Designing a minibinder against a metallopeptidase family protein

How does a small protein settle onto a mostly helical surface where oily side chains lie among charged ones? That is the problem at this site on a metallopeptidase family protein from the Bacteroidota/Chlorobiota group. All structures and outcomes here are computed by a structure prediction model rather than measured, so real binding may differ.

Target sequence: MAQQRGHIELTRDAFEEIAQDAYDALPDDFHDTIDNVYIVVEDYPSEETQKKMRVSREGLLGLYEGVPLTQRGTWYGSTPVLPDRITLYQKNIEAVCRDEDELELRIMEVLFHELGHYFGMDEKQVRAAMKKFM

Starting binder, 92 residues: KKYFLIKLFLKNPKPIDALLKILENNVSEDEEVEIDVEADEEEEEAIEELIAAAKELVKAKKSGDKKGQGFFEFFLMILKFFRKFREKKLNQ

This is the structural model for those sequences.
């Protein structure tokens, strides 16, 4: 399909640098609390993710996978096996941004949205909170 | 306008500092919070709404409400993020 005009397209490395800068700006005590969460960048959600989340390929900008902080029990905290993960879907994020300044803000918005779920907020709560900051 | 409050926070650290004082329990419940910053009427209203929200989150945290604790931690994280992010931009 032909690419849409009027949106930004970066190399994976350039996109990852912006995403990493945003992640690094999270406060130190937050990093000490969730040091097993990491950022992954993919072009689009996989077909399996699309089916699981009931979204189109273009319908997902980010995804938190893991156990929210409010649901972590004693056994989970004492024996964590796999780290939590936040995935950013590069092509979907770029598609809604015109330049790098807008892209940086959108990456922050997506990151905060997914972290809201980590803090145990449901979709309505995250959207309401994000309206206050965005 | 998109990202109205983000841009306000990046422009001036005083609202961030005031909100952090409230959330970190450095302001008594009866203490009035003053923000000495040039802001238009819309910006002032938004700042006052955030101050009120911050005080309510402190109350919810003290009462042991787990939903309030999540909201409190989320709000605290965002404020600290923008303080750190702003400082990094100024040092470049």
């Amino acid at each position: 399909m032909a690419q849409q005009r009027g949106h930004i397209e970066l190399t994976r490395d350039a996109f990852e640098e912006i995403a990493q800068d945003a992640y690094d700006a999270l406060p130190d005590d937050f990093h000490d609390t969730i040091d097993n969460v990491y950022i992954v960048v993919e072009d689009y959600p996989s077909e399996e993710t699309q089916k699981k989340m009931r979204v189109s390929r273009e319908g997902l900008l980010g995804l938190y996978e893991g156990v929210p902080l409010t649901q972590r029990g004693t056994w989970y905290g004492s024996t964590p096996v796999l780290p939590d993960r936040i995935t950013l879907y590069q092509k979907n994020i770029e598609a809604v941004c015109r330049d790098e300044d807008e892209l940086e803000l959108r990456i922050m918005e997506v990151l905060f949205h997914e972290l809201g779920h980590y803090f145990g907020m449901d979709e309505k709560q995250v959207r309401a909170a994000m309206k206050k900051f965005m | 306008k998109k990202y109205f409050l983000i841009k306000l926070f990046l422009k001036n650290p005083k609202p961030i500092d005031a909100l952090l004082k409230i959330l970190e329990n450095n302001v008594s419940e009866d203490e009035e919070v003053e923000i000495d910053v040039e802001a238009d009427e819309e910006e002032e209203e938004a700042i006052e709404e955030l101050i009120a929200a911050a005080k309510e989150l402190v109350k919810a945290k003290k009462s042991g409400d787990k939903k309030g604790q999540g909201f409190f931690e989320f709000f605290l994280m965002i404020l600290k993020f923008f303080r750190k992010f702003r400082e990094k931009k100024l040092n470049q």

Each mutant is made from, and compared with, the working design, meaning the best binder so far. Residues belong to the binder unless identified as the target's.

What happens with Phe9Leu in helix 1 and Phe74Pro and Met77Phe in helix 4?

Prediction: The mutant comes out far behind, with no reliable placement on the target. Phe9 lay against target Phe133, while Phe74 and Met77 shared the hydrophobic surface around target Leu115 and Phe119. Proline probably disrupts helix 4, though its effect is not isolated.

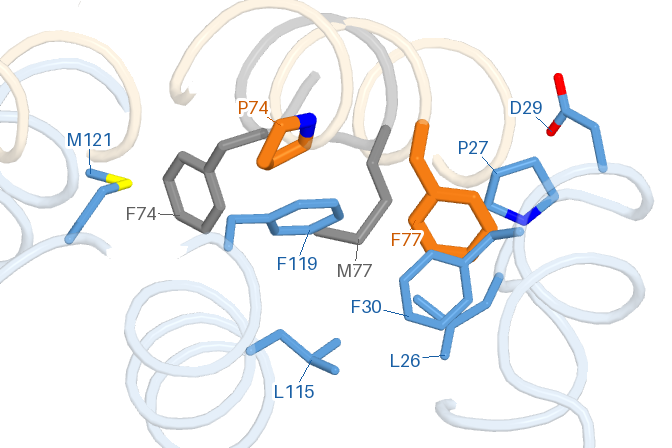
Phe74Pro and Met77Phe laid onto the earlier pose near target Leu115 and Phe119, with old side chains gray, new ones orange and target residues blue. Here and below, any dashes link polar atoms that lie close in one sampled model; only those that persist from model to model count as bonds in the text.

How do Lys2Arg, in the opening loop, and Phe75Ala, in helix 4, fare?

Prediction: They come out about level and are not kept. Arg2 adds a salt bridge to target Glu109 but remains near the like charge of target Arg106. Ala75 still touches target Phe133, suggesting that the ring at 75 is dispensable.

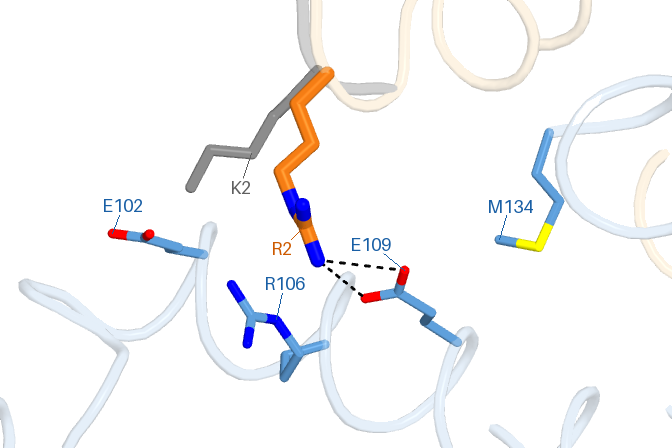
Lys2Arg beside target Arg106 and Glu109.

What about Gly70Gln and Glu73Gln in helix 4?

Prediction: This pair comes out ahead and enters the working design. Gln70 brushes target Thr70, Gly120 and Gln125, beyond glycine's reach, and Gln73 rests on target Phe119 as glutamate did. Replacing glycine may steady the helix, and a neutral amide may better suit the aromatic neighbour.

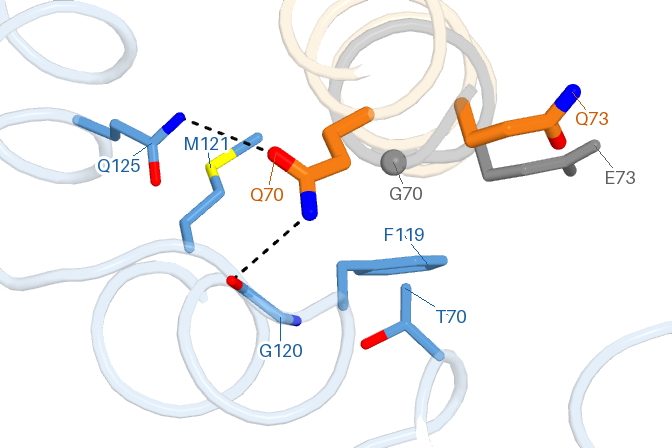
Gly70Gln and Glu73Gln with target Thr70, Phe119 and Gln125.

What follows from Phe74Val and Met77Glu?

Prediction: The result falls far behind. Val74 keeps target Phe119 and Met121 but no longer reaches others, including target Phe112 and Met130. Glu77 loses target Leu115 and brings negative charge near target Asp29. Poorer filling and repulsion could both contribute.

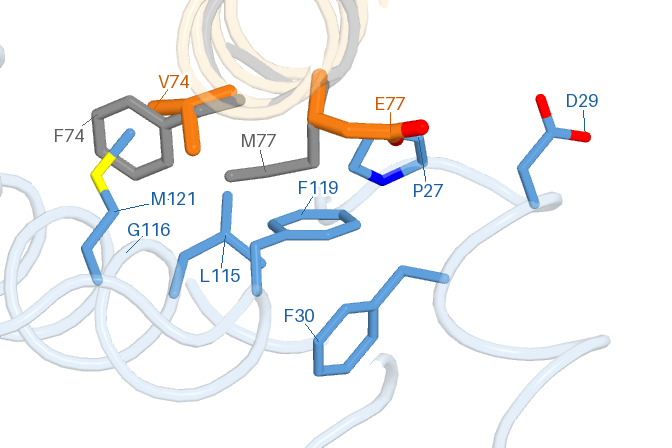
Phe74Val and Met77Glu near target Asp29, Leu115 and Phe119.

Where do Phe81Ile and Phe85Lys, further along helix 4, leave the design?

Prediction: It comes out far behind. Ile81 loses the ring's contacts with target Ala22 and Met108. Lys85 forms a salt bridge with target Glu104, but Lys89 loses its own, so aromatic bulk seems to be surrendered for little return.

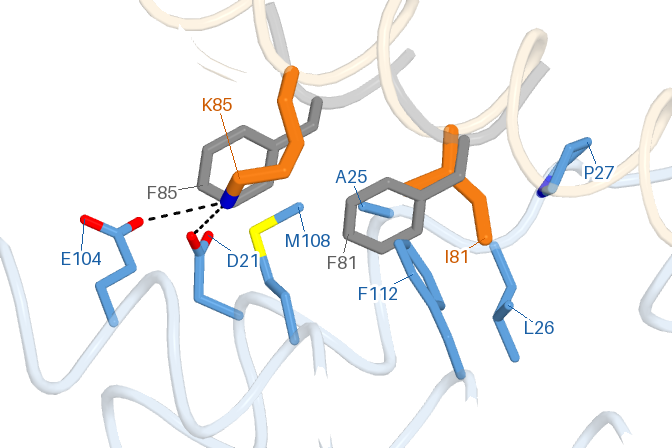
Phe81Ile and Phe85Lys among target Ala25, Glu104 and Met108.

What if helix 4 takes Lys67Leu, Phe75Leu and Phe81Ile?

Prediction: This mutant lands far behind, and its position on the target is uncertain. Lys67 only grazed target Gln125, and Phe75 met target Ala129 and Phe133. Since alanine was tolerated at 75, suspicion falls on removing Phe81 from among target Leu26, Met108 and Phe112.

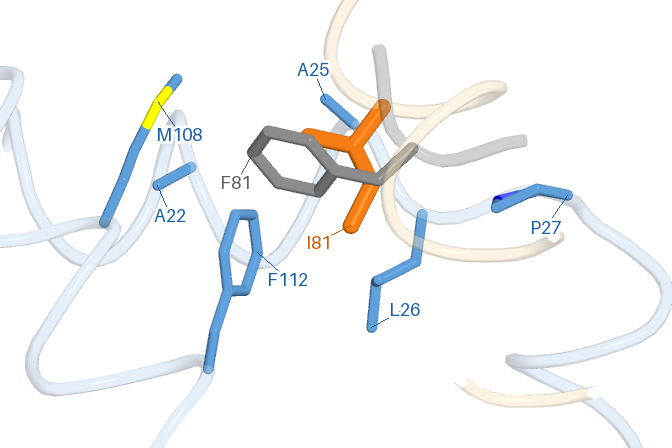
Phe81Ile with target Leu26, Met108 and Phe112.

How does Leu50Lys, in helix 3, do alongside Phe82Gly and Lys84Ser in helix 4?

Prediction: Together they come out far behind. Lys50 gains a hydrogen bond to the backbone of target Lys132, but Gly82 abandons target Met108 and Phe112. Ser84 loses lysine's salt bridge to target Asp28 and its hydrogen bonds to the target backbone at Asp24 and Leu26. These losses apparently outweigh the gain.

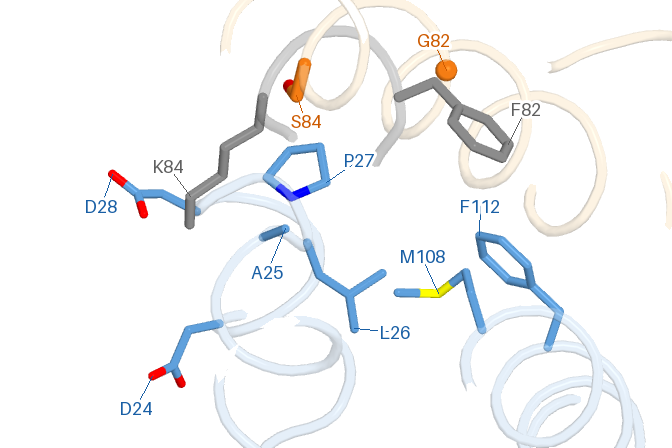
Lys84Ser and Phe82Gly near target Asp28, Met108 and Phe112.

What comes of Tyr3Met and Phe4Gln, near the chain's start, with Leu79Tyr in helix 4?

Prediction: The mutant comes out behind. Met3 keeps target Leu105 but lacks tyrosine's hydrogen bonds to target Arg106 and Glu109, a plausible cause. Gln4 gives up a faint contact with target Met134, while Tyr79 newly reaches target Phe133.

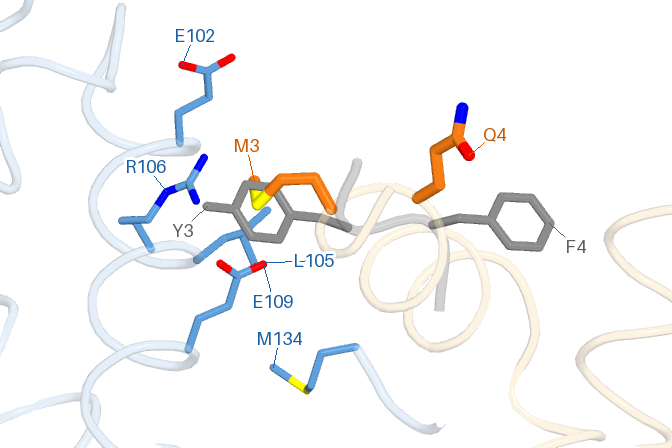
Tyr3Met and Phe4Gln beside target Leu105, Arg106 and Glu109.

And Phe75Gln, Lys80Asp and Phe85Ile?

Prediction: These end up far behind, without a dependable modelled complex. Lys80 paired with target Asp29, which aspartate would be expected to repel. The binder also sheds rings that covered target Phe133 and Met108, so the cause may be shared.

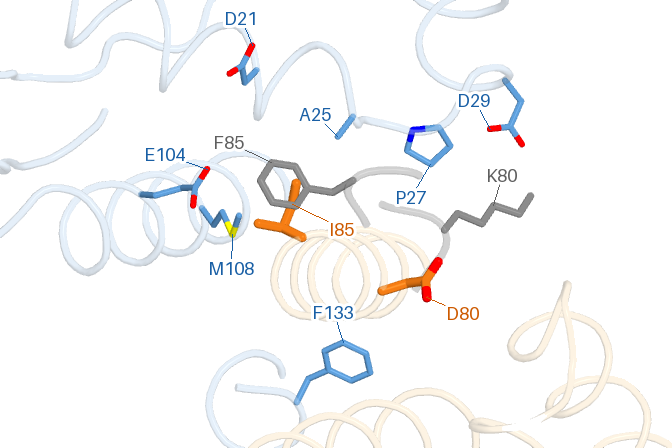
Phe85Ile and Lys80Asp laid onto the earlier pose near target Asp29 and Met108.

What do Leu50Gln, Gln70Leu and Phe82Val do?

Prediction: They put the mutant far behind, and no clear docking emerges. Leu50 and Gln70 touched the target only lightly, whereas Phe82 pressed against target Met108 and Phe112. Valine, smaller and less suited to a helix, is the likeliest liability.

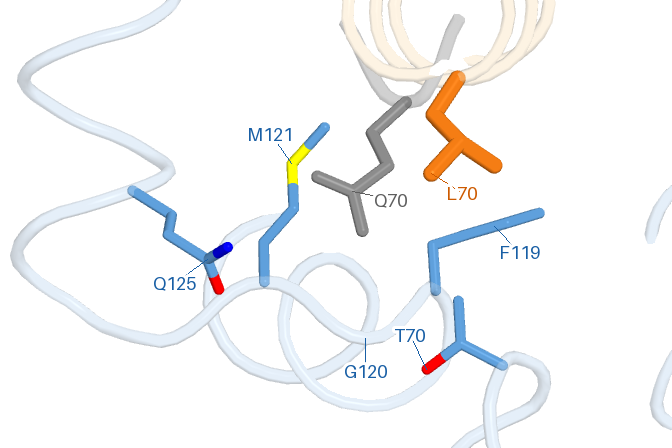
Gln70Leu near target Thr70, Met121 and Gln125.

How does Phe75Leu with Phe81Trp compare?

Prediction: It comes out far behind. Leu75 keeps target Phe133 but loses target Ala129. Trp81 hydrogen-bonds to the backbone of target Ala22 and reaches target Tyr23, Leu111 and Leu115, while leaving target Met108. These contacts do not readily explain so large a drop.

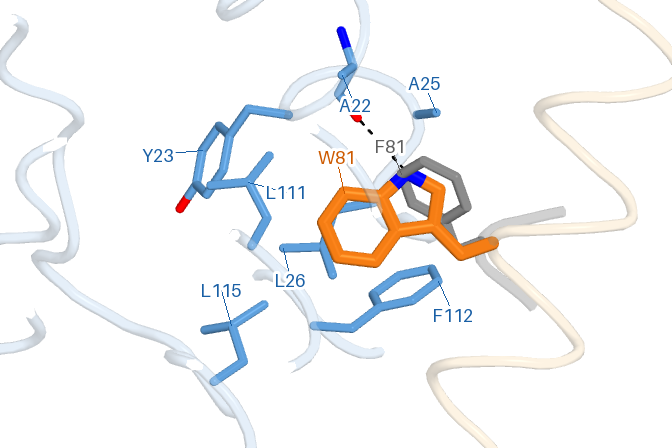
Phe81Trp among target Ala22, Tyr23, Leu111 and Leu115.

What is the effect of Ile6Leu, in helix 1, with Gln70Asn?

Prediction: The mutant is roughly level, so the working design stands. Leu6 meets target Leu105 and Met134 as isoleucine did. The shorter Asn70 gives up only glancing contacts, and Gln73 slips off target Phe119.

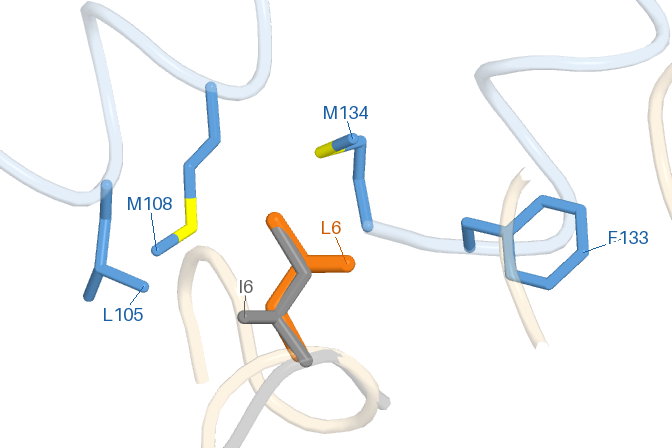
Ile6Leu beside target Leu105 and Met134.

Suppose the changes are Tyr3Val and Ile6Val?

Prediction: The design then comes out behind. Val6 preserves the contacts with target Leu105 and Met134, but Val3 loses the hydrogen bonds to target Arg106 and Glu109. As with methionine, the inference is that tyrosine's reach and polar tip matter.

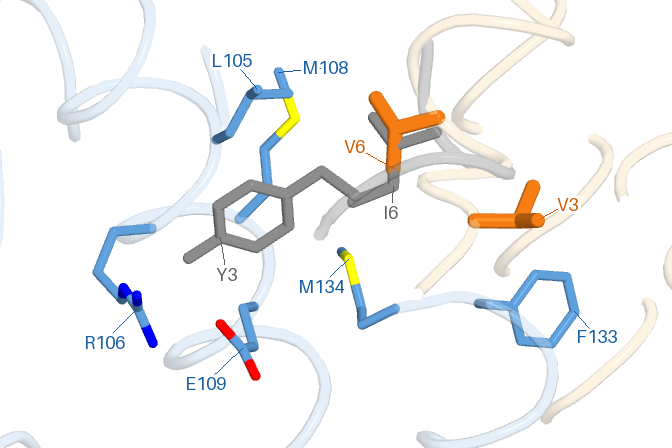
Ile6Val and Tyr3Val with target Leu105, Arg106 and Glu109.

How about Leu10Met in helix 1, with Ile78Met and Phe82Lys in helix 4?

Prediction: The combination falls far behind and finds no convincing fit. Leu10 merely skimmed target Leu105, while Ile78 and Phe82 both leaned on target Phe112. Placing lysine's charge on that oily surface is probably costly.

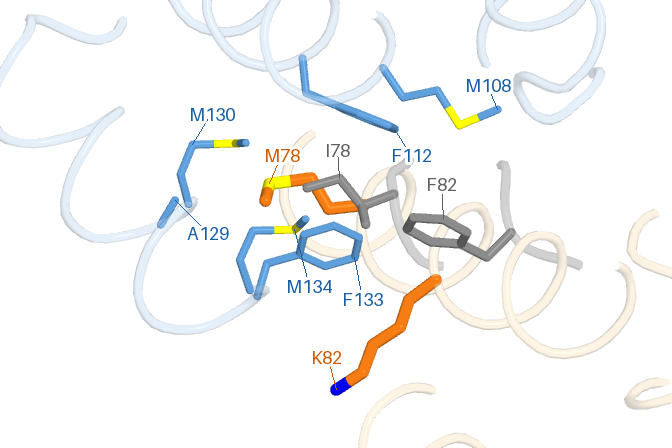
Ile78Met and Phe82Lys near target Met108, Phe112 and Phe133.

What results from Leu50Ile, Lys67Glu and Phe74His?

Prediction: The mutant comes out ahead, and all three changes carry forward. Ile50 and Glu67 turn faint touches into closer contacts with target Lys132 and Gln125, respectively. His74 loses target Ala129 and Met130 but stays against target Gly116, Phe119 and Met121, and hydrogen-bonds to the backbone of target Phe112. Unlike valine or proline, histidine offers a flat ring with polar nitrogens, which may suit this spot.

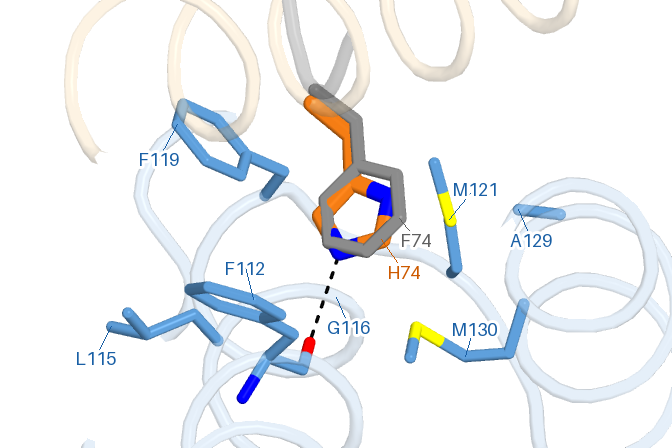
Phe74His among target Phe112, Gly116, Phe119 and Met121.

Where does a mutant with Leu5Val, Leu10Val and Phe71Tyr stand?

Prediction: It comes out far behind, with its placement unresolved. Leu5 rested on target Phe133, and Phe71 on target Met121, Gln125 and Ala129. The valines may weaken helix 1, or tyrosine's hydroxyl may be awkward to bury.

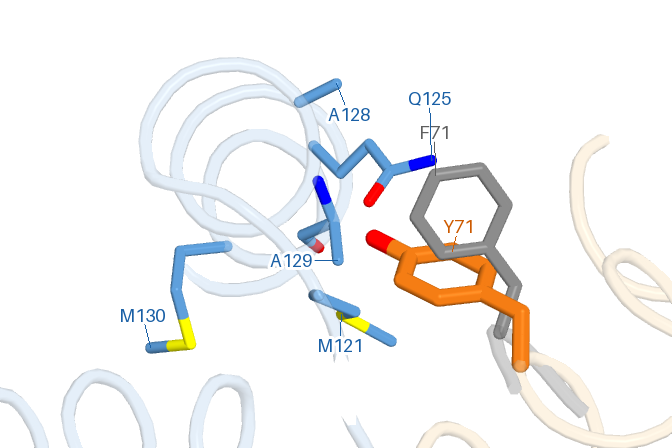
Phe71Tyr laid onto the earlier pose near target Met121, Gln125 and Ala129.

What happens with Lys2Thr, Gln73Leu and Ile78Ser?

Prediction: This set drops far behind. Position 2 remains peripheral, Leu73 keeps target Phe119, and Ser78 still meets target Phe112 and Phe133. The contacts explain little, though a small polar serine plausibly fills the space by those rings less well than isoleucine.

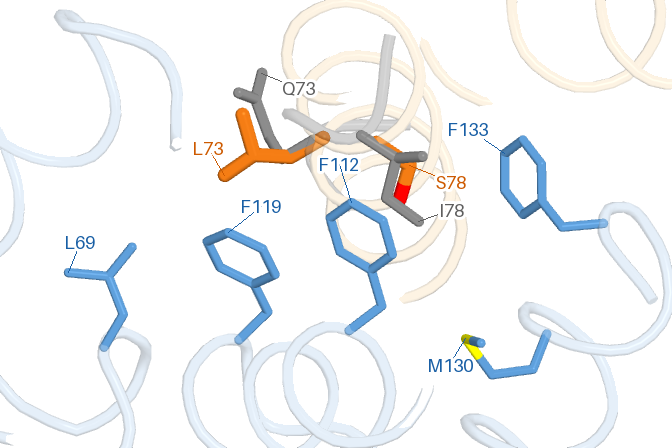
Ile78Ser and Gln73Leu with target Phe112, Phe119 and Phe133.

How do Ile6Leu and Lys7Arg in helix 1 fare with Leu57Ala in helix 3?

Prediction: They come out ahead and join the working design. Where lysine only grazed target Leu105, Arg7 lies against it and forms a salt bridge with target Asp101. Leu6 shifts from target Phe133 to target Leu105 and Met134, and position 57 has no lasting contact before or after. Ile6Leu appeared earlier in a level mutant, so arginine is a plausible contributor, though not an isolated one.

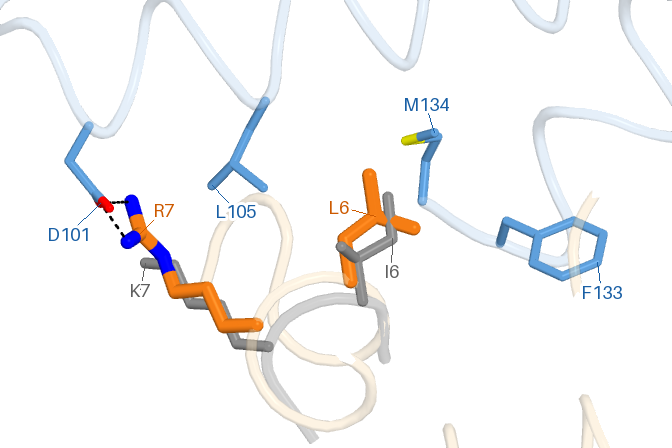
Ile6Leu and Lys7Arg beside target Asp101, Leu105 and Met134.

What about Gln70Ile and Gln73Ala?

Prediction: The pair comes out about even and is not adopted. Ile70 stays on target Thr70 and Met121 but loses hydrogen bonds to target Gly120 and Gln125, while Ala73 hardly reaches target Phe119. A new hydrogen bond from Glu67 to target Gln125 may compensate.

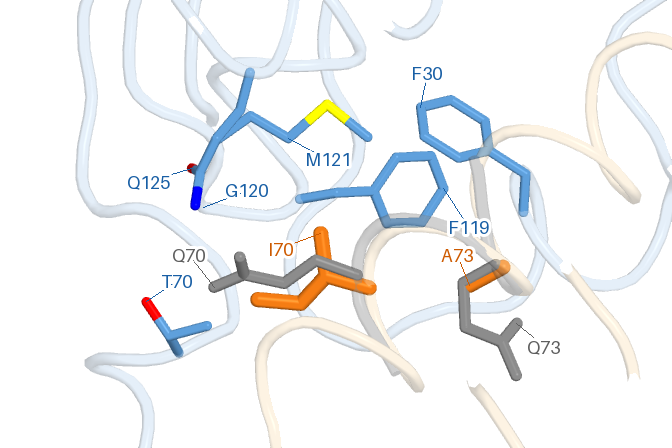
Gln70Ile and Gln73Ala near target Thr70, Phe119 and Gln125.

The best design overall comes out far ahead of the start in the prediction, with a confidently modelled interface. It carries Ile6Leu, Lys7Arg, Leu50Ile, Leu57Ala, Lys67Glu, Gly70Gln, Glu73Gln and Phe74His.

Final sequence: KKYFLLRLFLKNPKPIDALLKILENNVSEDEEVEIDVEADEEEEEAIEEIIAAAKEAVKAKKSGDKEGQQFFQHFLMILKFFRKFREKKLNQ

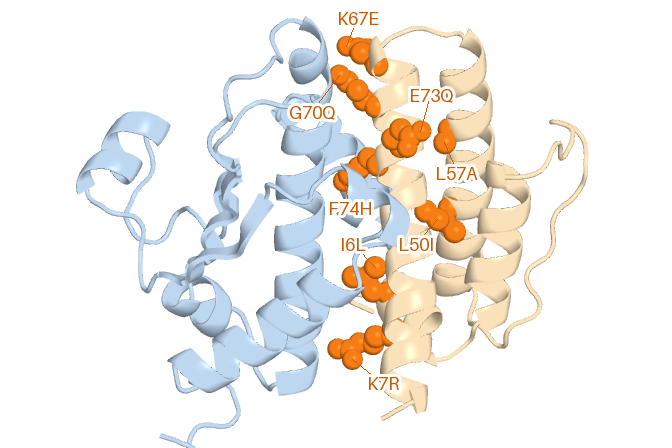
The whole final complex, with the target pale blue, the binder pale orange and side chains that differ from the start as orange spheres.

What does this target want from a binder?

With the caution that changes always came in groups, the predictions favor a hydrophobic face on helix 4. Met77, Ile78, Phe81, Phe82 and Phe85 cover the patch around target Leu26, Met108, Phe112 and Leu115. Beside them, position 74 appears to want a flat ring, with hydrogen-bonding histidine in the best design.

Around that face, they favor partners for the target's charged residues: Lys80, Lys84 and Lys89 for target Asp29, Asp28 and Glu104, Arg7 for target Asp101, and Tyr3 for target Arg106 and Glu109. Positions 70, 73 and 75 allow some variety. The predictions argue against small or charged side chains on the hydrophobic face, isoleucine or tryptophan at 81, acids near target Asp29, and introducing proline or glycine into helix 4.